# Tuning a helical minibinder against an aldo/keto reductase

The target was an oxidoreductase of the aldo/keto reductase family from Bacillota, possibly just one domain of the protein. Its site combined a largely hydrophobic surface of strands and loops with flanking helices that carried charged side chains.

Target sequence: MYDKFINTTIIERRLIMENKFGFGCMRLPMKNDEVDYDEFNQMIDLYMQEGFNYFDTAHGYLGGKSETALRDCLVSRYPRESYVLTNKLTKSFFNSKEDILPLFNEQLQKTGVSYFDYYLMHAQDRENYKHFQKCQAYQAAQELKATGKVKHIGISFHDTANILEMILSEHPEIEIVQIQFNYADFNNPSVESKKVYEVCRKFNKPILVMEPI

Starting binder, 74 residues: MTMIEMFNEIRENLEEQGMLQKVLALSEEDMEQVARDQHAWLNKKFGEDFPYEEVAYTTRRVLVVMKLEQKFGR

Here is the predicted structure of the unmutated complex.
């Protein structure tokens, strides 16, 4: 009994750390330049019925239609506690620290939730990181977390392992690292994507892989 | 082996077996059998004893992606 309980907890923690399967909302079914709500509803229902519940969006996805579609198709139809919702802080929508709170409040409004489970510093690479640092974006994210409106802070990451190691060393508040799931990129013999994965393991950071949907 | 590498191995194997054409018709029992079969296949291919729960979870991820692709053209 005791040994089985301990082993189950260890295996569940590894799955949480290495194997979050996210429903990416960058490319939703479209009809006449609008999100096809009937098809999107069916996709959400299948995904939820199969035991998954992690959804990912960003403010700029589909010109803002991704956040609104999640409000109308997920948030309005499912209990808040039954799903995990990730949003992102995107470079193009802020130029100072003072821009971040209004942007964040707009994202809450458009999705129709009172909090995000994850809020990611979007598309971090060596150049975007400079902008986030200049605007104190990581500090702003910590302030949002302190209010309870963000449960966990993370990044989506698009650079080399050395850059990731620098960012994770400078920002221990990062709780999850999202990488883009792409068979060609991950299976590339260059091994750089594997080195990025290894840095996440070294820093004990869960990895979110966005599945092609 | 990472969970990402495991996903890729299982997806490639199931695609080669023609699973995309079958996936929407699988019962829950069928999906559990697919997981057992992938576990045995993966162990044999790599000469390792992979944790069954990790392989079964990963197999379910692959099957759900295939269901979405087949049903919605994704």
């Amino acid at each position: 009994m005791y040994d089985k309980f301990i082993n189950t907890t260890i295996i569940e923690r590894r799955l949480i750390m290495e194997n979050k399967f996210g429903f990416g909302c960058m490319r939703l079914p479209m009809k006449n330049d609008e999100v096809d709500y009937d098809e999107f509803n069916q996709m959400i229902d299948l995904y939820m019925q199969e035991g998954f519940n992690y959804f990912d969006t960003a403010h700029g996805y589909l010109g803002g239609k991704s956040e609104t579609a999640l409000r109308d198709c997920l948030v309005s139809r499912y209990p808040r506690e039954s799903y995990v919702l990730t949003n992102k802080l995107t470079k193009s929508f802020f130029n100072s620290k003072e821009d971040i709170l209004p942007l964040f409040n707009e994202q809450l409004q458009k999705t129709g939730v009172s909090y995000f489970d994850y809020y990611l510093m979007h598309a971090q690479d060596r150049e975007n990181y400079k902008h986030f640092q200049k605007c104190q974006a990581y500090q702003a994210a910590q302030e949002l977390k302190a209010t309870g409106k963000v449960k966990h802070i993370g990044i989506s990451f698009h650079d080399t392992a050395n850059i990731l190691e620098m960012i994770l060393s400078e920002h221990p508040e990062i709780e999850i690292v999202q990488i883009q799931f792409n068979y060609a990129d991950f299976n590339n013999p260059s091994v750089e994507s594997k080195k990025v994965y290894e840095v996440c393991r070294k820093f004990n950071k869960p990895i979110l892989v966005m599945e092609p949907i | 082996m990472t969970m990402i590498e495991m996903f890729n191995e299982i997806r490639e194997n199931l695609e080669e077996q023609g699973m995309l054409q079958k996936v929407l018709a699988l019962s829950e029992e069928d999906m559990e059998q697919v997981a057992r079969d992938q576990h045995a296949w993966l162990n044999k291919k790599f000469g390792e004893d992979f944790p069954y729960e990790e392989v079964a979870y990963t197999t379910r991820r692959v099957l759900v992606v295939m269901k979405l692709e087949q049903k919605f053209g994704r």

All structures and outcomes here were computed, and none came from a binding experiment.

Initially, the binder's helix 1 lay against target F181, Y197 and V209, while its helix 4 ran across target F21, F52, L46 and M43. Each variant was made from the incumbent, the best design so far, and compared with it.

## Charged residues on helices 1 and 4

E5->A + K67->E was predicted to be neutral, and the starting design stayed. Binder E5 gave up its salt bridge to target K194, and position 67 went from pairing with target E50 to placing a like charge beside it. The pose shifted and binder M3 found new packing on target K20, F21 and V209, which may have offset the losses.

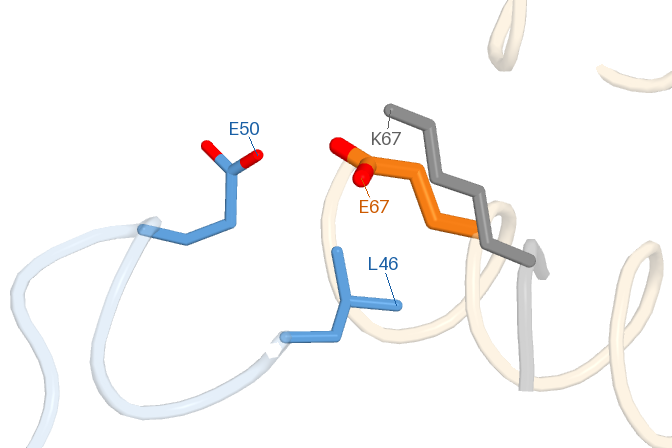
K67->E beside target L46 and E50, with the old side chain in gray, the new one in orange and target residues in blue. The close-ups each come from a single predicted structure, whose polar contacts are dashed; the text counts only contacts that most of the models share.

K44->E + R61->Y left predicted affinity about the same and was not kept. Binder position 44 had no stable contact in either form. Y61 preserved the arginine's packing on target F21 and F52, but traded the salt bridge to target E211 for contacts with P212 and I213 and a hydrogen bond to the G22 backbone. The binder also adopted a different pose, making this more than a local exchange.

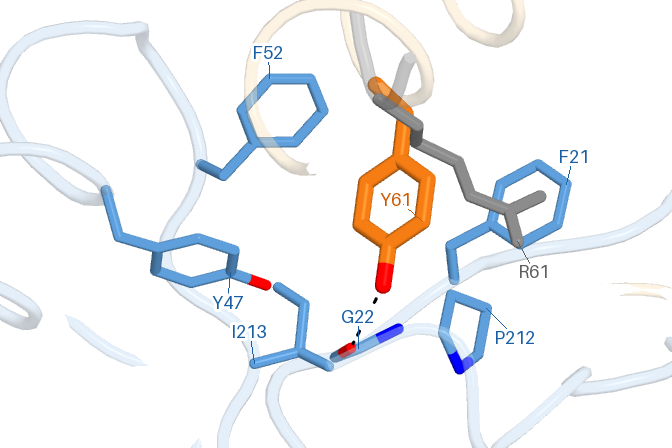
R61->Y with target F21, G22, F52, P212 and I213, the old binder overlaid on the new pose.

## Helix 4 along target M43 and F21

With E53->D + L68->M, predicted affinity was far lower. Binder E53 had only grazed target I11, and D53 made no lasting contact. M68 retained the leucine's packing on target M43 and L46 and added Y47 and I213. However, the pose shifted, and binder T2, M3 and I4 each lost a contact. Extra local packing did not ensure a better interface, though neither mutation could be blamed alone.

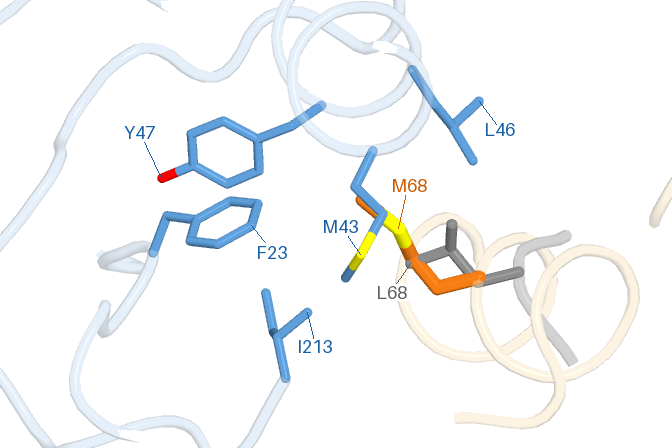
L68->M with target M43, L46, Y47 and I213, the old binder overlaid on the new pose.

R11->E + F72->I was predicted to be strongly deleterious. Binder R11 had rested on target Y183, which the shorter glutamate hardly reached. Binder F72 had covered target E39, Q42 and M43, whereas the smaller, branched isoleucine met M43 and I213. With both ends of the interface altered, the pose moved and the salt bridge from binder E5 to target K194 disappeared.

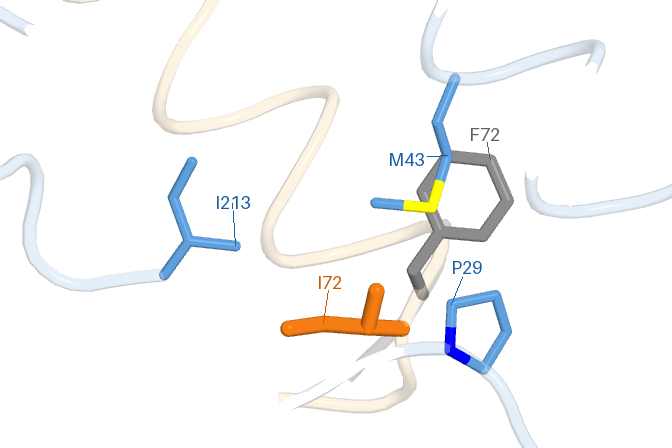
F72->I with target P29, M43 and I213, the old binder overlaid on the new pose.

V65->T was predicted to be strongly beneficial and gave a new incumbent. The valine had packed on target F21. Threonine is similar in shape but carries a hydroxyl, which here hydrogen-bonded to target E211. The pose shifted too, bringing binder M3 onto target K20, F21 and V209. The new polar pairing may have helped seat the binder, although the first variant had gained the same M3 contacts without a net benefit.

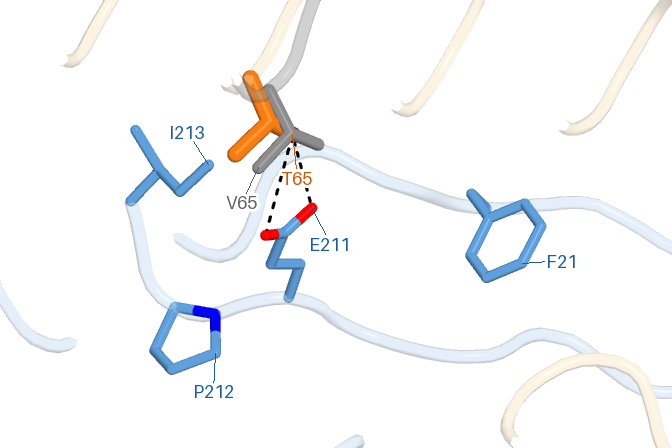
V65->T near target F21, E211, P212 and I213.

## Aromatic side chains across the hydrophobic surface

F7->Y made no appreciable difference to predicted affinity, so the V65->T incumbent remained. The ring still lay against target F21 and F181, and its new hydroxyl bonded to target E211. That bond may merely have repaid the cost of taking a polar group out of water.

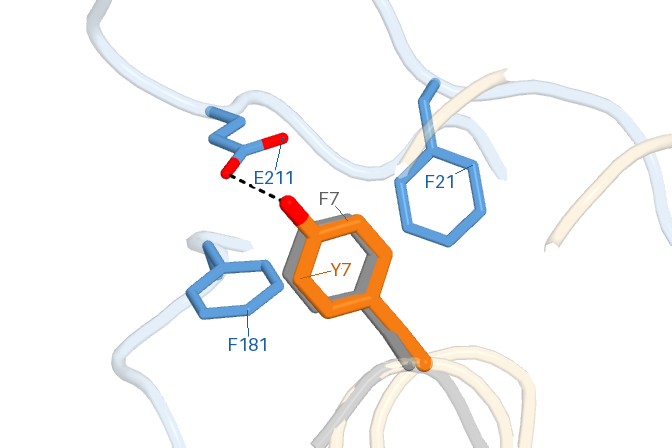
F7->Y with target F21, F181 and E211.

L68->W was predicted to be neutral and was set aside. In the incumbent, the leucine touched target M43, L46 and I213. Tryptophan exchanged I213 for F23 and Y47 and hydrogen-bonded to the M43 backbone, while binder K67 lost its packing on target E50. There was evidently room for a large ring, but no computed reward for it.

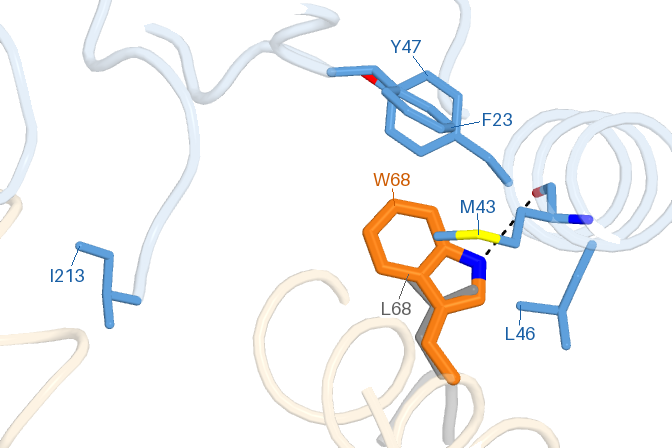
L68->W among target F23, M43, L46, Y47 and I213.

For W41->F + R61->Y, predicted affinity was higher, and both mutations joined V65->T in the incumbent. Binder position 41, in helix 3, had no stable target contact before or after. Y61 kept the arginine's packing on target F21 and F52 and its hydrogen bond to the G22 backbone, but dropped the salt bridge to target E211. Binder T65 also lost its bond to E211, which therefore seemed dispensable here.

A tyrosine ring plausibly suited these aromatic neighbours better than a flexible, charged chain. Yet R61->Y had been part of a neutral pair earlier, and W41->F might have acted through the binder's own core, so the credit could not be divided.

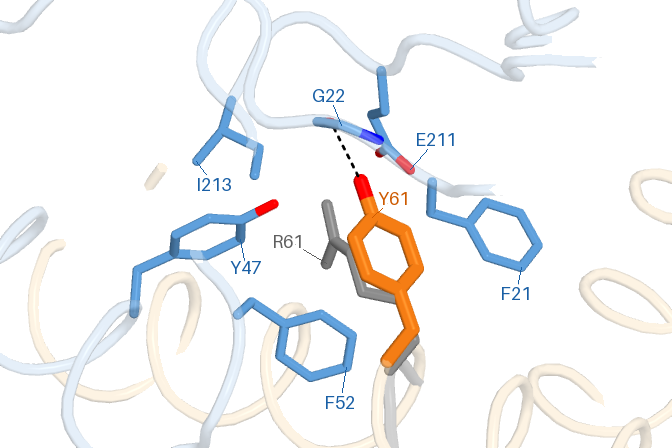
R61->Y with target F21, G22, F52 and E211.

## The end of helix 4 and the central contacts

K71->V + F72->Y lowered predicted affinity. Binder K71 had brushed target Q42 and L46, and valine made no persistent contact. Y72 stayed on target E39 and M43 but lost Q42. Both mutations thus withdrew from the same target helix, a possible reason for the decline.

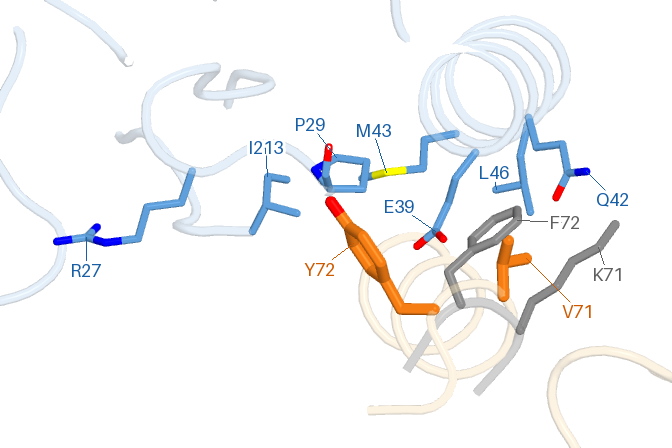
K71->V and F72->Y near target E39, Q42, M43 and L46.

The prediction for I4->H + Y61->M was strongly deleterious. Binder I4 had nestled against target F181 and V209, while the more polar histidine only skimmed target E211. M61 still touched target F21 and F52 but lacked the hydrogen bond to the G22 backbone. The binder took a different pose, perhaps because an anchor on each contacting helix was weakened at once.

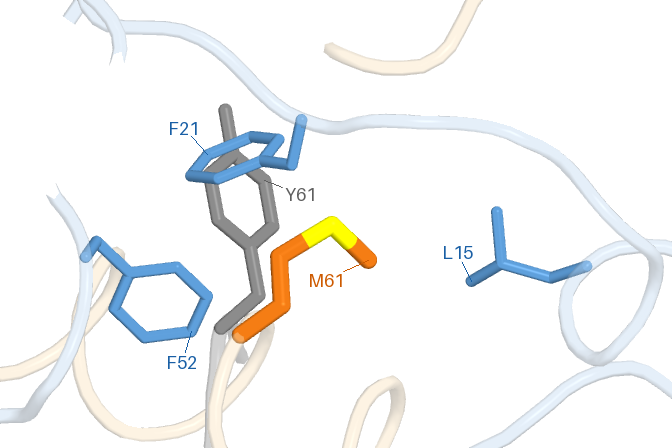
Y61->M with target L15, F21 and F52, the old binder overlaid on the new pose.

K67->P gave much lower predicted affinity. The lysine had packed on target L46 and formed a salt bridge with E50, whereas proline scarcely reached L46. Binder L68 also lost target I213, and binder E69 came near the like-charged target E211. Since glutamate at 67 had been tolerated in an earlier pair, charge alone was an unlikely explanation. Proline lacks a backbone amide hydrogen and probably distorted helix 4.

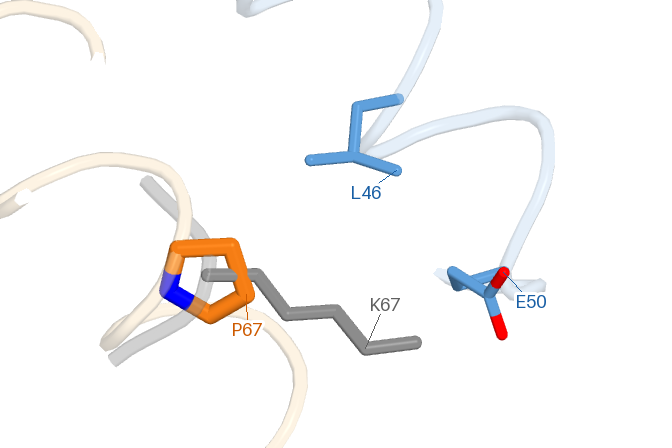
K67->P beside target L46 and E50.

F72->L + R74->Q was predicted to be deleterious. Leucine held target E39 and M43 but not Q42, and binder position 74 lost its faint contacts with target M43 and I213. Every replacement of F72 had lost Q42 and fared worse, suggesting that phenylalanine fitted this surface particularly well, although each came with another mutation.

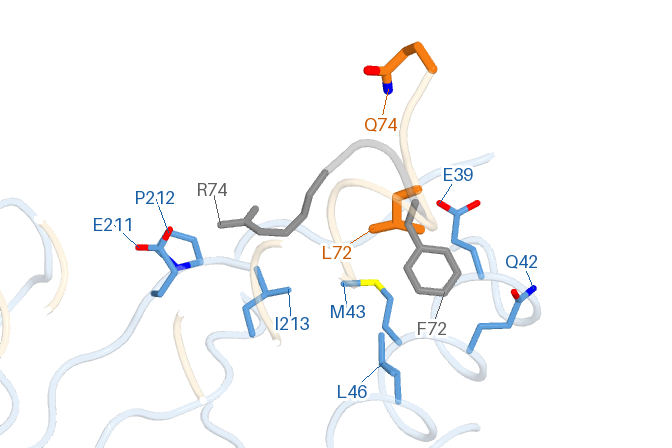
F72->L and R74->Q near target E39, Q42, M43 and I213.

## The edges of the interface

Predicted affinity was essentially unchanged by E12->M, which was not retained. Neither side chain at this helix 1 position had a stable target contact, so the added hydrophobic surface found no partner. A new hydrogen bond from binder N8 to the target F186 backbone brought no evident gain.

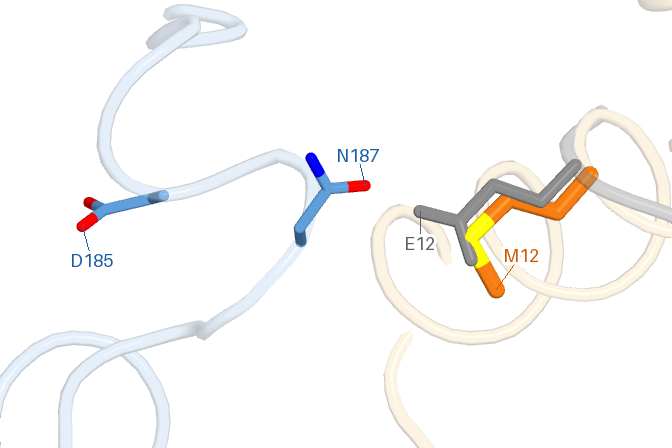
E12->M with target D185 and N187.

N8->I + K67->Y led to lower predicted affinity. Binder N8 had grazed target F181, and isoleucine packed on target F186 instead. Y67 kept target L46 but lost E50. Although binder R11 gained a salt bridge to target E211, binder M3 lost target Y197 and I207, and binder I4 lost target V209. Helix 1 may have traded valuable hydrophobic packing for weaker contacts.

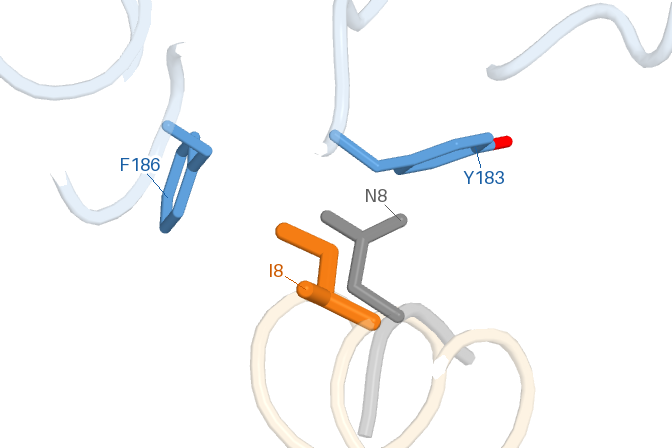
N8->I with target Y183 and F186, the old binder overlaid on the new pose.

T2->Y + R60->Y came out neutral in the prediction and was not adopted. Binder position 2 kept target Y197 and swapped K194 for I179. Binder position 60 kept target F52, surrendered its salt bridge and backbone hydrogen bond to target E50, and reached target I10 and R14. New packing may have roughly balanced the lost polar interactions.

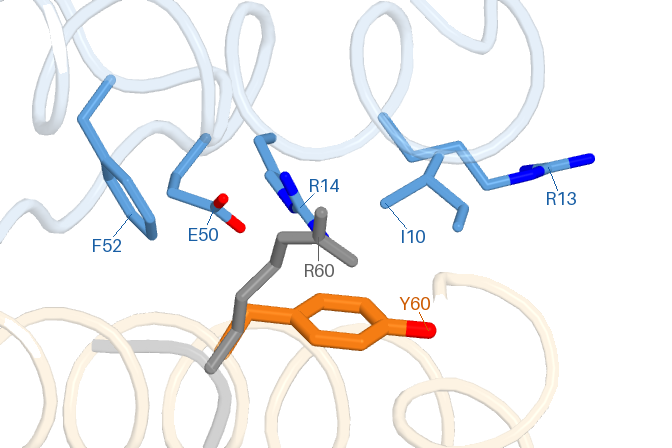
R60->Y with target I10, R14, E50 and F52.

M1->L + E5->D was also predicted to be neutral, leaving the incumbent in place. Either residue at binder position 1 only brushed target Y197. The shorter D5 lost the glutamate's packing on target P189 and its salt bridge to K194. As with alanine at this position, the result suggested that this bridge contributed little.

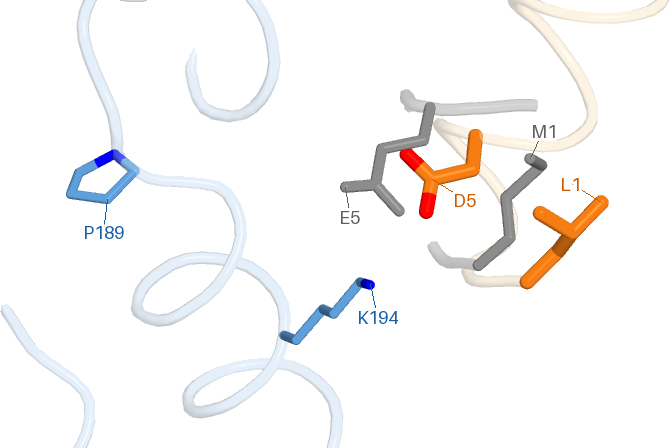
M1->L and E5->D with target P189 and K194.

## The whole interface

The best design carried W41->F + R61->Y + V65->T. Its predicted affinity was far higher than the starting design's, and its interface was modelled with confidence.

Final binder: MTMIEMFNEIRENLEEQGMLQKVLALSEEDMEQVARDQHAFLNKKFGEDFPYEEVAYTTRYVLVTMKLEQKFGR

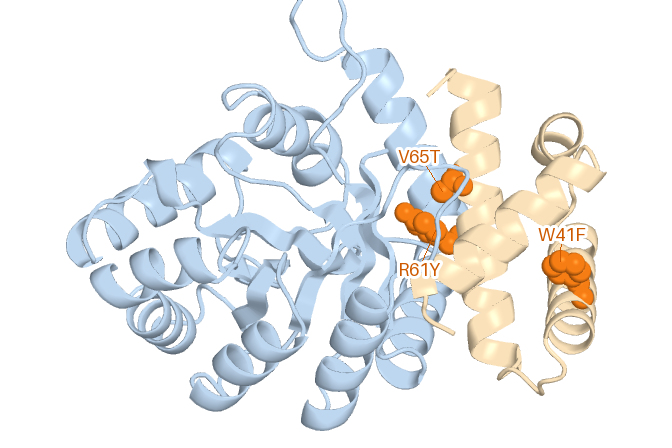
The final complex, with the target in pale blue, the binder in pale orange and side chains that differ from the start as orange spheres.

The predictions favored a hydrophobic centre, with binder M3, I4 and F7 covering target F21, F181, Y197 and V209, and binder Y57 and Y61 on target F21 and F52. At binder position 61, the preferred designs combined packing with a hydrogen bond to the target G22 backbone. Threonine at binder position 65 was the only isolated improvement. Along the target helix bearing Q42, M43 and L46, leucine sufficed at binder position 68, and phenylalanine fared best at 72.

The salt bridges to target K194 and E50 appeared negotiable, and extra bulk or hydrogen bonds did not reliably raise predicted affinity. The predictions argued against proline within helix 4 and, less directly, against replacing binder F72 or pulling binder M3 and I4 off their hydrophobic patch.